# Editing a minibinder against a DUF1569 protein

The target is a DUF1569 domain-containing protein from an Acidobacteriota bacterium.

Target sequence: MKSLRDHATRQLIKQRLAGLTAEARPLWGKMDAAQMVCHLTDGILMASGDRPIDDRSDLVSRTVGKFMVLYVINIPKDVPTPSGLDQMQDGTRPGEFDADVRRLFDEMDRLSQLPDDHSWGSHPYFGPMSAREWKILGYKHMDHHLRQFGL

Starting binder, 91 residues: QERRREELELLIAALLLLVKELFEKNEKDEKDHKSHKSHKASHSSPNNHFMIRILYEALKKLLKKSGGDISEEIKAAALKAIEKLEEYIEF

Backbone model:
Amino acid sequence: MKSLRDHATRQLIKQRLAGLTAEARPLWGKMDAAQMVCHLTDGILMASGDRPIDDRSDLVSRTVGKFMVLYVINIPKDVPTPSGLDQMQDGTRPGEFDADVRRLFDEMDRLSQLPDDHSWGSHPYFGPMSAREWKILGYKHMDHHLRQFGL
Amino acid sequence: QERRREELELLIAALLLLVKELFEKNEKDEKDHKSHKSHKASHSSPNNHFMIRILYEALKKLLKKSGGDISEEIKAAALKAIEKLEEYIEF
């Protein structure tokens, strides 16, 4: 199981991101490359609790939905996204591209260093999440959007 | 192999129950929505859309993983559920 906990996994993610240019076009969806970089950072900050997102979960999504996405399936394409994570709405807007990529790398590493008993954020569909669950989902989220850009 | 088959059948059966519950909930919400002047045609629960996509992808993946080595009743029910879920994914 790949996880942002693992240094080797984070290094492979960073290598894949090194292939991304500001002009890259997605294979699906509406985000451009600069927006995608910010979207990934917003997701990390949601996990750490630094960017709180409203909990919309119910019993089924907190249990079966979470289990399926963590352990069984890839994240589906074009999943409905809360406004605070949506780069077309209230998601963080791009600044300078190289700086945004450096920030993403730094936040990914910072997330990996947070202790298990850190006050982790809630996921809008999966509700409360453990350190382990967040780091697994963090990898899957990175992988999903990298594949979105052919990386 | 017998243990893997049993685990797949249980997981698929659990997903099928959730599909049934989801569609019973959607029918109720849709009825209430029309009852409250359905002028907001774009109204849909984001959590319902999220779960529809997850159940669709999960059932497809588990059915494919089974290679047909599950009971015919569960296979037929899974295929029907996939078909029904697919109707909602395009919109």

The site centres on a largely hydrophobic helical stretch of the target, including Val64, Met68 and Val69. Nearby target loops contribute charged Arg56 and Asp58, several residues from Ile73 to Pro80, and aromatic Tyr125 and Phe126. The binder meets this surface mainly through its second helix, with leucines from its first helix alongside.

All structures and outcomes here are computed predictions, untested by experiment. Each mutant is built on and compared with the current lead, the best design so far.

## Leucine in place of Ile54

With leucine at binder position 54, the mutant ranks far worse than the starting design. Ile54, on the second helix, nestles among the target's Gly65, Met68, Val69 and Ile73, whereas the mutant cannot be placed reliably. Leucine has the same size but branches differently, suggesting that shape matters here.

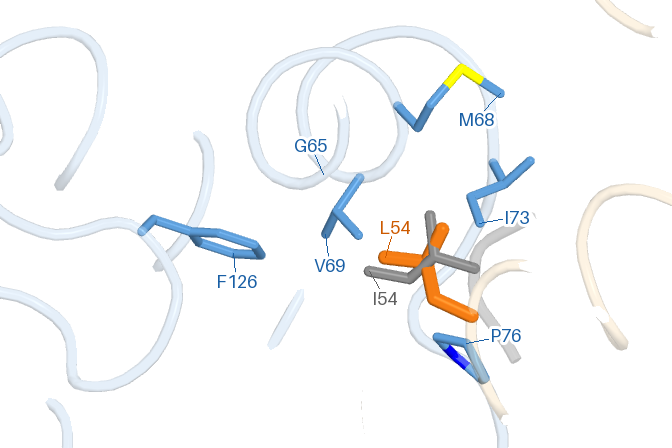
Leucine (orange) in place of Ile54 (gray), with target residues including Met68, Val69 and Ile73 in blue. The close-ups each come from a single predicted structure, whose polar contacts are dashed; the description keeps to bonds found in a majority of the models.

## Leucine in place of Phe50

Leucine at position 50, one turn earlier, is predicted to be harmless but no improvement, so the lead stays. It keeps the ring's contacts with target Val79 and Tyr125 and loses Phe126. New hydrogen bonds from the binder backbone to Tyr125 may compensate.

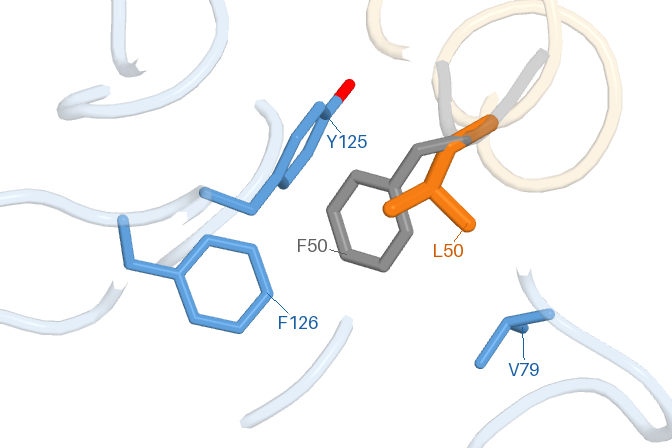
Leucine in place of Phe50, beside target Val79, Tyr125 and Phe126.

## Phenylalanine in place of Ile54

Phenylalanine at position 54 is expected to reduce affinity sharply. No dependable bound structure emerges, perhaps because the ring is too bulky for the space isoleucine fills against the target helix.

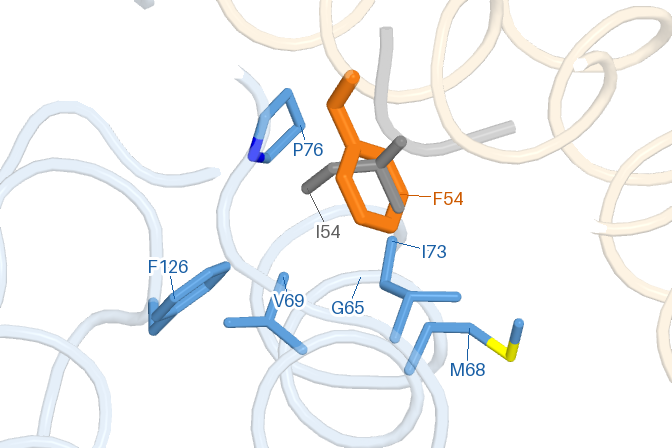
Phenylalanine in place of Ile54, with target Gly65, Met68, Val69 and Ile73.

## Valine in place of Leu11, glutamine in place of Ala58

Valine at 11 with glutamine at 58 comes out far behind in the prediction. The original residues touch target Met68 from separate helices, and the mutant has no trustworthy placement. Shortening one side chain could loosen that packing and lengthening the other could crowd it, but their effects cannot be separated.

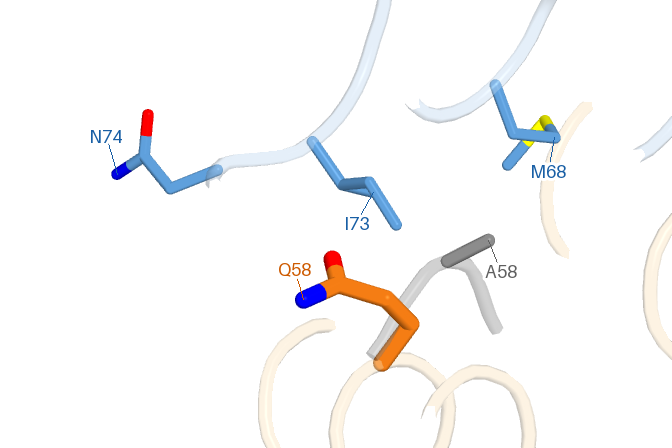
Glutamine in place of Ala58, near target Met68, Ile73 and Asn74.

## Arginine in place of Phe50, lysine in place of Glu57

Arginine at 50 with lysine at 57 is predicted to be very harmful. In the lead, Phe50 meets target Val79, Tyr125 and Phe126, while Glu57 lies against target Ile73 and Pro76. The mutant's binding geometry is uncertain. Burying arginine's charge is a plausible cost, though the lysine may contribute.

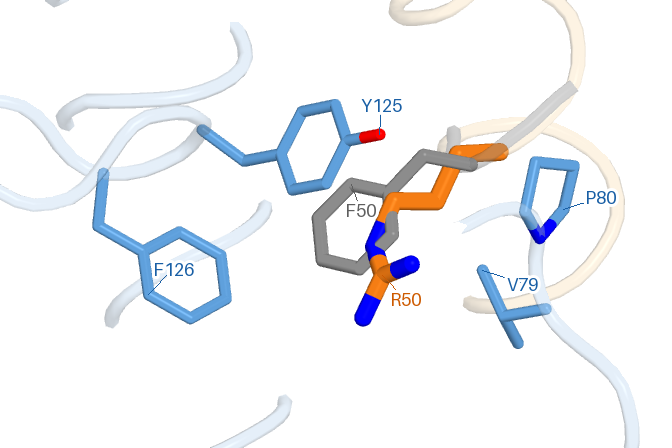
Arginine in place of Phe50, with target Val79, Tyr125 and Phe126.

## Glutamate in place of Ile54

The mutant with glutamate at 54 is predicted to bind far worse. It yields no convincing complex. A carboxylate would probably shed water in isoleucine's nonpolar niche without finding a partner for its charge.

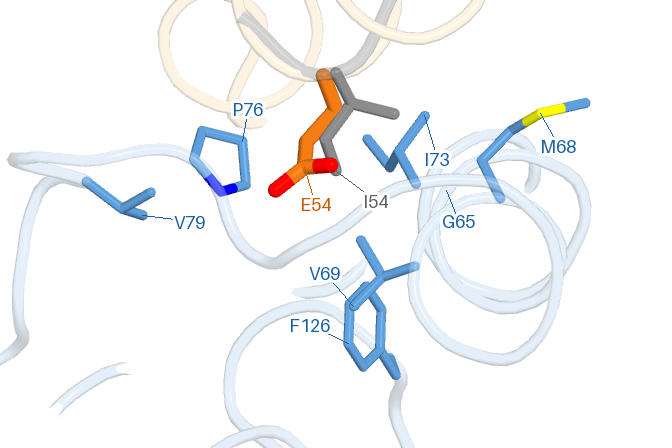
Glutamate in place of Ile54, overlaid on the lead's pose near target Met68, Val69 and Ile73.

## Lysine in place of Arg53

Lysine at position 53 ranks better, and this mutant becomes the current lead. Like arginine, it rests on target Pro76 and hydrogen-bonds to the backbone of target Lys77. It also bonds to the backbone of target Asp78, which arginine only leans against. Its compact ammonium group may suit this loop's carbonyls better than a broad guanidinium does.

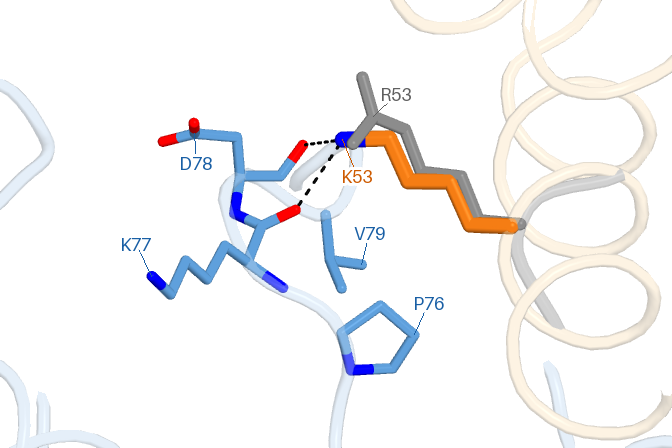
Lysine in place of Arg53, beside target Pro76, Lys77 and Asp78.

## Phenylalanine in place of Leu11, leucine in place of Phe50

Phenylalanine at 11 with leucine at 50 is expected to reduce affinity. Position 11 has no persistent target contact before or after, while position 50 loses target Pro76 and Phe126. Leucine alone is tolerated in the starting design, so the cost may come from Phe11 or from the changed setting around Lys53.

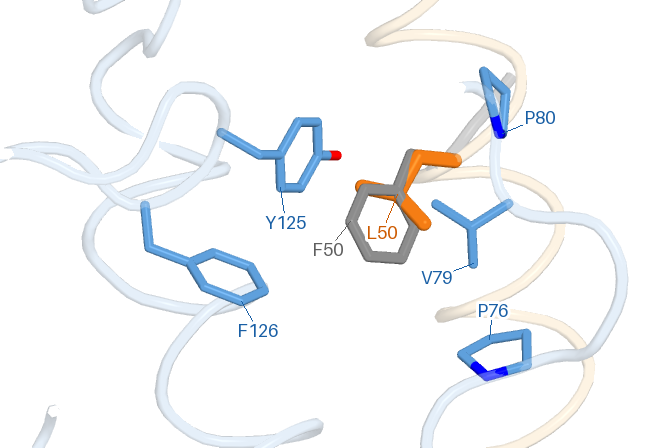
Leucine in place of Phe50, with target Pro76, Val79, Tyr125 and Phe126.

## Glutamate in place of Pro46

Glutamate at position 46 is predicted to be helpful and joins Lys53 in the lead. Proline, early in the second helix, only grazes target Pro80, whereas glutamate forms a salt bridge with target Arg56. Binder Lys25 also pairs with target Asp58. These complementary charges probably outweigh the contacts lost nearby.

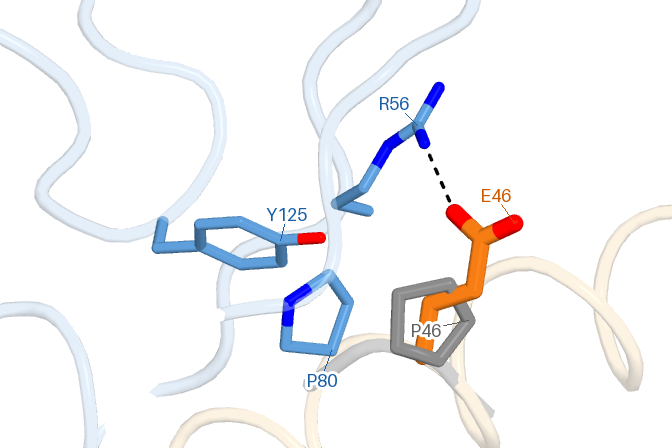
Glutamate in place of Pro46, near target Arg56, Pro80 and Tyr125.

## Alanine in place of Leu15, glutamate in place of Met51

Alanine at 15 with glutamate at 51 ranks far worse. In the lead, Leu15 covers target Met68, and Met51 lies over target Ser61 and Gly65. The mutant finds no reliable fit, which could reflect lost packing, a buried charge or both.

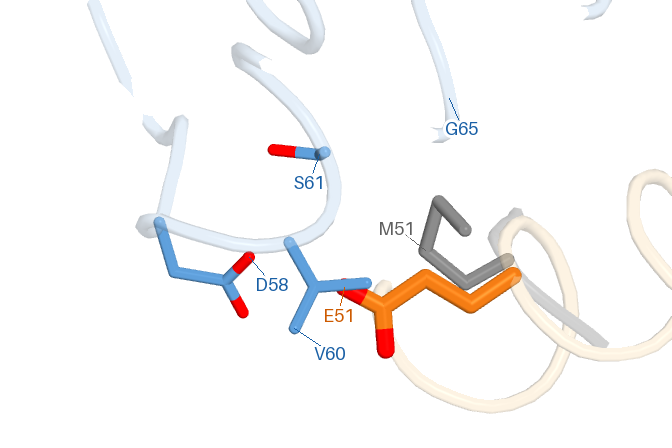
Glutamate in place of Met51, with target Asp58, Ser61 and Gly65.

## Glycine in place of Met51

Glycine at position 51 comes out far behind in the prediction. No credible bound arrangement remains. Glycine removes the side chain facing target Ser61 and Gly65, and its flexibility may also destabilize the binder helix.

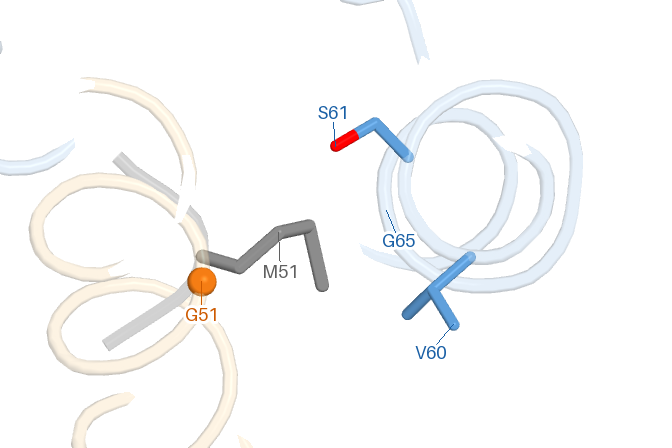
Glycine in place of Met51, with target Val60, Ser61 and Gly65.

## Methionine in place of Phe50

With methionine at 50, the mutant is predicted to bind worse. It retains target Val79, Pro80 and Tyr125 but loses Phe126. The harmless leucine edit also loses Phe126, so that is unlikely to be the whole explanation. Methionine's flexibility, or the lost hydrogen bond between binder Asn47 and target Ser61, may matter.

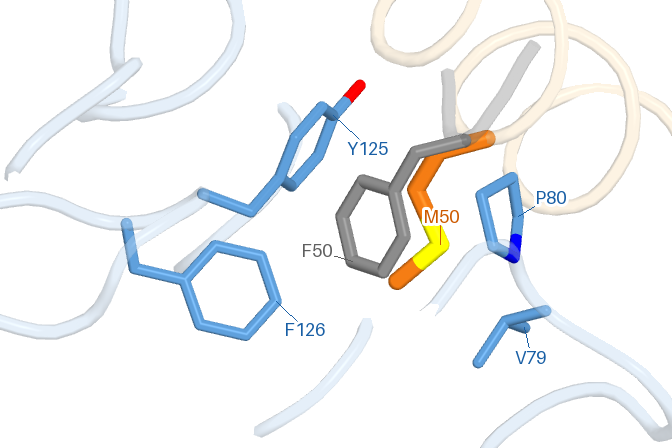
Methionine in place of Phe50, beside target Val79, Pro80, Tyr125 and Phe126.

## Alanine in place of Leu18, phenylalanine in place of Asn47

Alanine at 18 with phenylalanine at 47 is expected to enhance affinity, and both edits enter the lead. On the first helix, alanine still touches target Val64. On the second, phenylalanine trades asparagine's hydrogen bonds to the target's Arg56 backbone and Ser61 for packing against Asp58 and Ser61, while keeping target Tyr125. The ring may cover this surface better, although neither edit is tried alone.

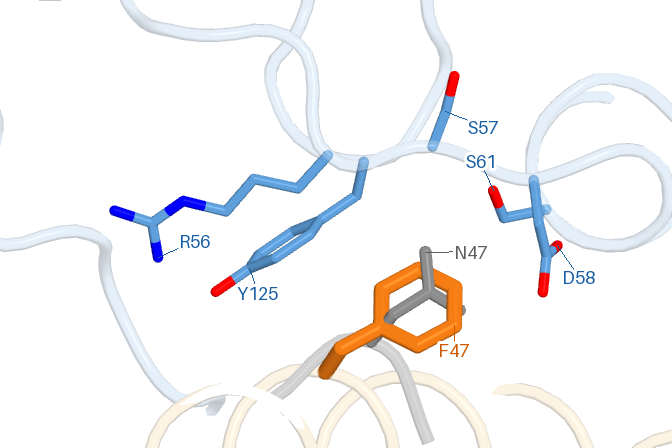
Phenylalanine in place of Asn47, near target Arg56, Asp58, Ser61 and Tyr125.

## Serine in place of Ala58

Serine at position 58 ranks about level with the current lead and is not kept. It touches target Met68 as alanine does, though binder Glu57 loses target Ile73. Serine is apparently small enough to fit.

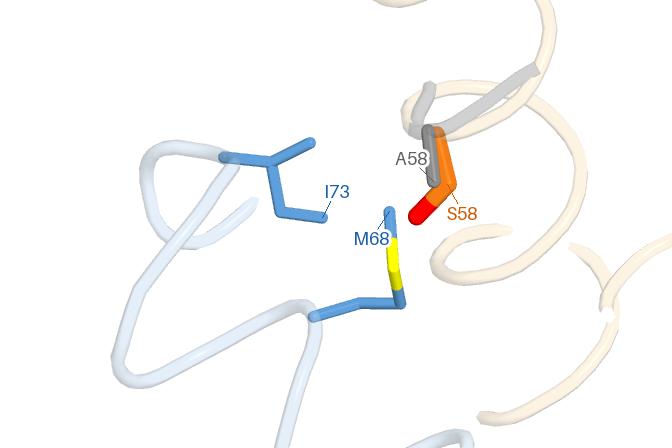
Serine in place of Ala58, beside target Met68 and Ile73.

## Proline in place of His43

Proline at position 43 is predicted to make little difference, leaving the lead unchanged. Histidine just brushes target Arg56, and proline settles against it. Proline often disrupts helices but may be tolerated this near the start of one.

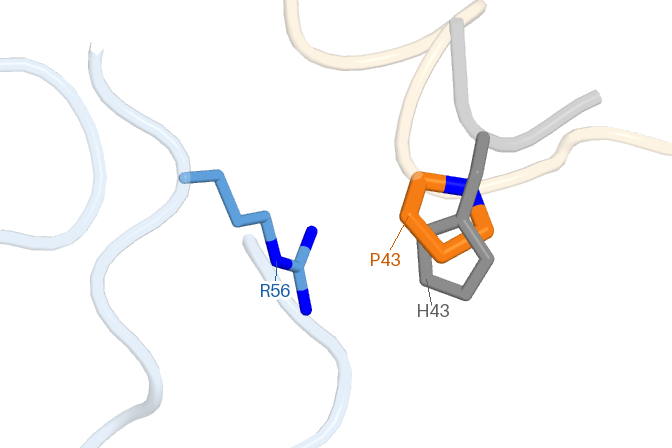
Proline in place of His43, next to target Arg56.

## Leucine in place of Phe47, histidine in place of Met51

Leucine at 47 with histidine at 51 is predicted to be very harmful. Leucine keeps target Asp58 and Tyr125 but loses Ser61. Histidine retains methionine's contact with Ser61, adds target Val60 and hydrogen-bonds to Asp58. Binder Lys53 loses its bond to the target's Asp78 backbone. These modest shifts do not readily explain so large a drop.

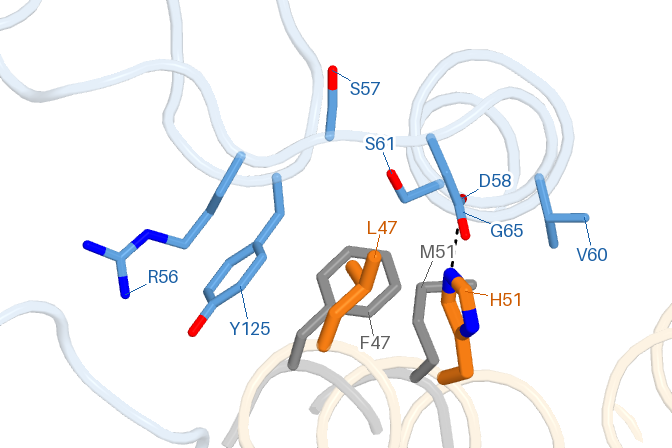
Leucine in place of Phe47 and histidine in place of Met51, with target Asp58, Val60, Ser61 and Tyr125.

## The resulting design and what the predictions favor

The best design carries Ala18, Glu46, Phe47 and Lys53. It ranks far better than the start, and its interface is modelled with confidence.

Final sequence: QERRREELELLIAALLLAVKELFEKNEKDEKDHKSHKSHKASHSSEFNHFMIKILYEALKKLLKKSGGDISEEIKAAALKAIEKLEEYIEF

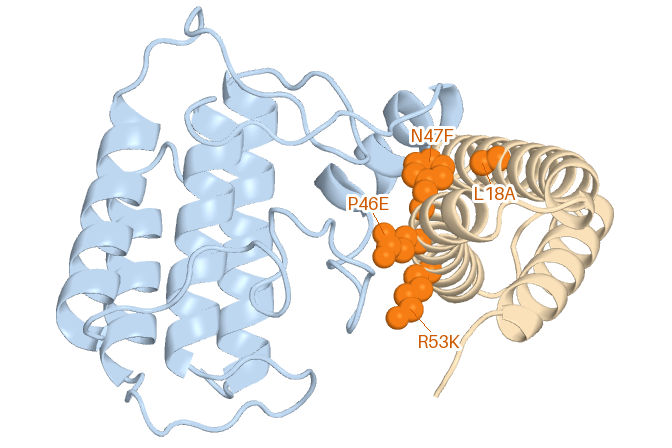
The whole final complex, with the target pale blue, the binder pale orange and side chains that differ from the start as orange spheres.

The predictions favor a closely fitted hydrophobic centre on the binder's second helix. Isoleucine suits position 54, against target Val69, Ile73 and Pro76. Phenylalanine suits position 50, by the target's aromatic pair, although leucine is tolerated in the starting design. Methionine is favored at 51, and a small residue at 58 beside target Met68, which binder Leu11 and Leu15 also cover. Phenylalanine at 47 is favored together with alanine at 18.

Around that centre, they favor matched polar groups: binder Glu46 opposite target Arg56, binder Lys25 opposite target Asp58, and binder Lys53 reaching the backbone of target Lys77 and Asp78. They argue against reshaping or charging position 54, and against methionine at 50 or glycine at 51. With less certainty, because the edits come in pairs, they also discourage charge at 50 or 51, a long side chain at 58, and leucine at 47 combined with histidine at 51.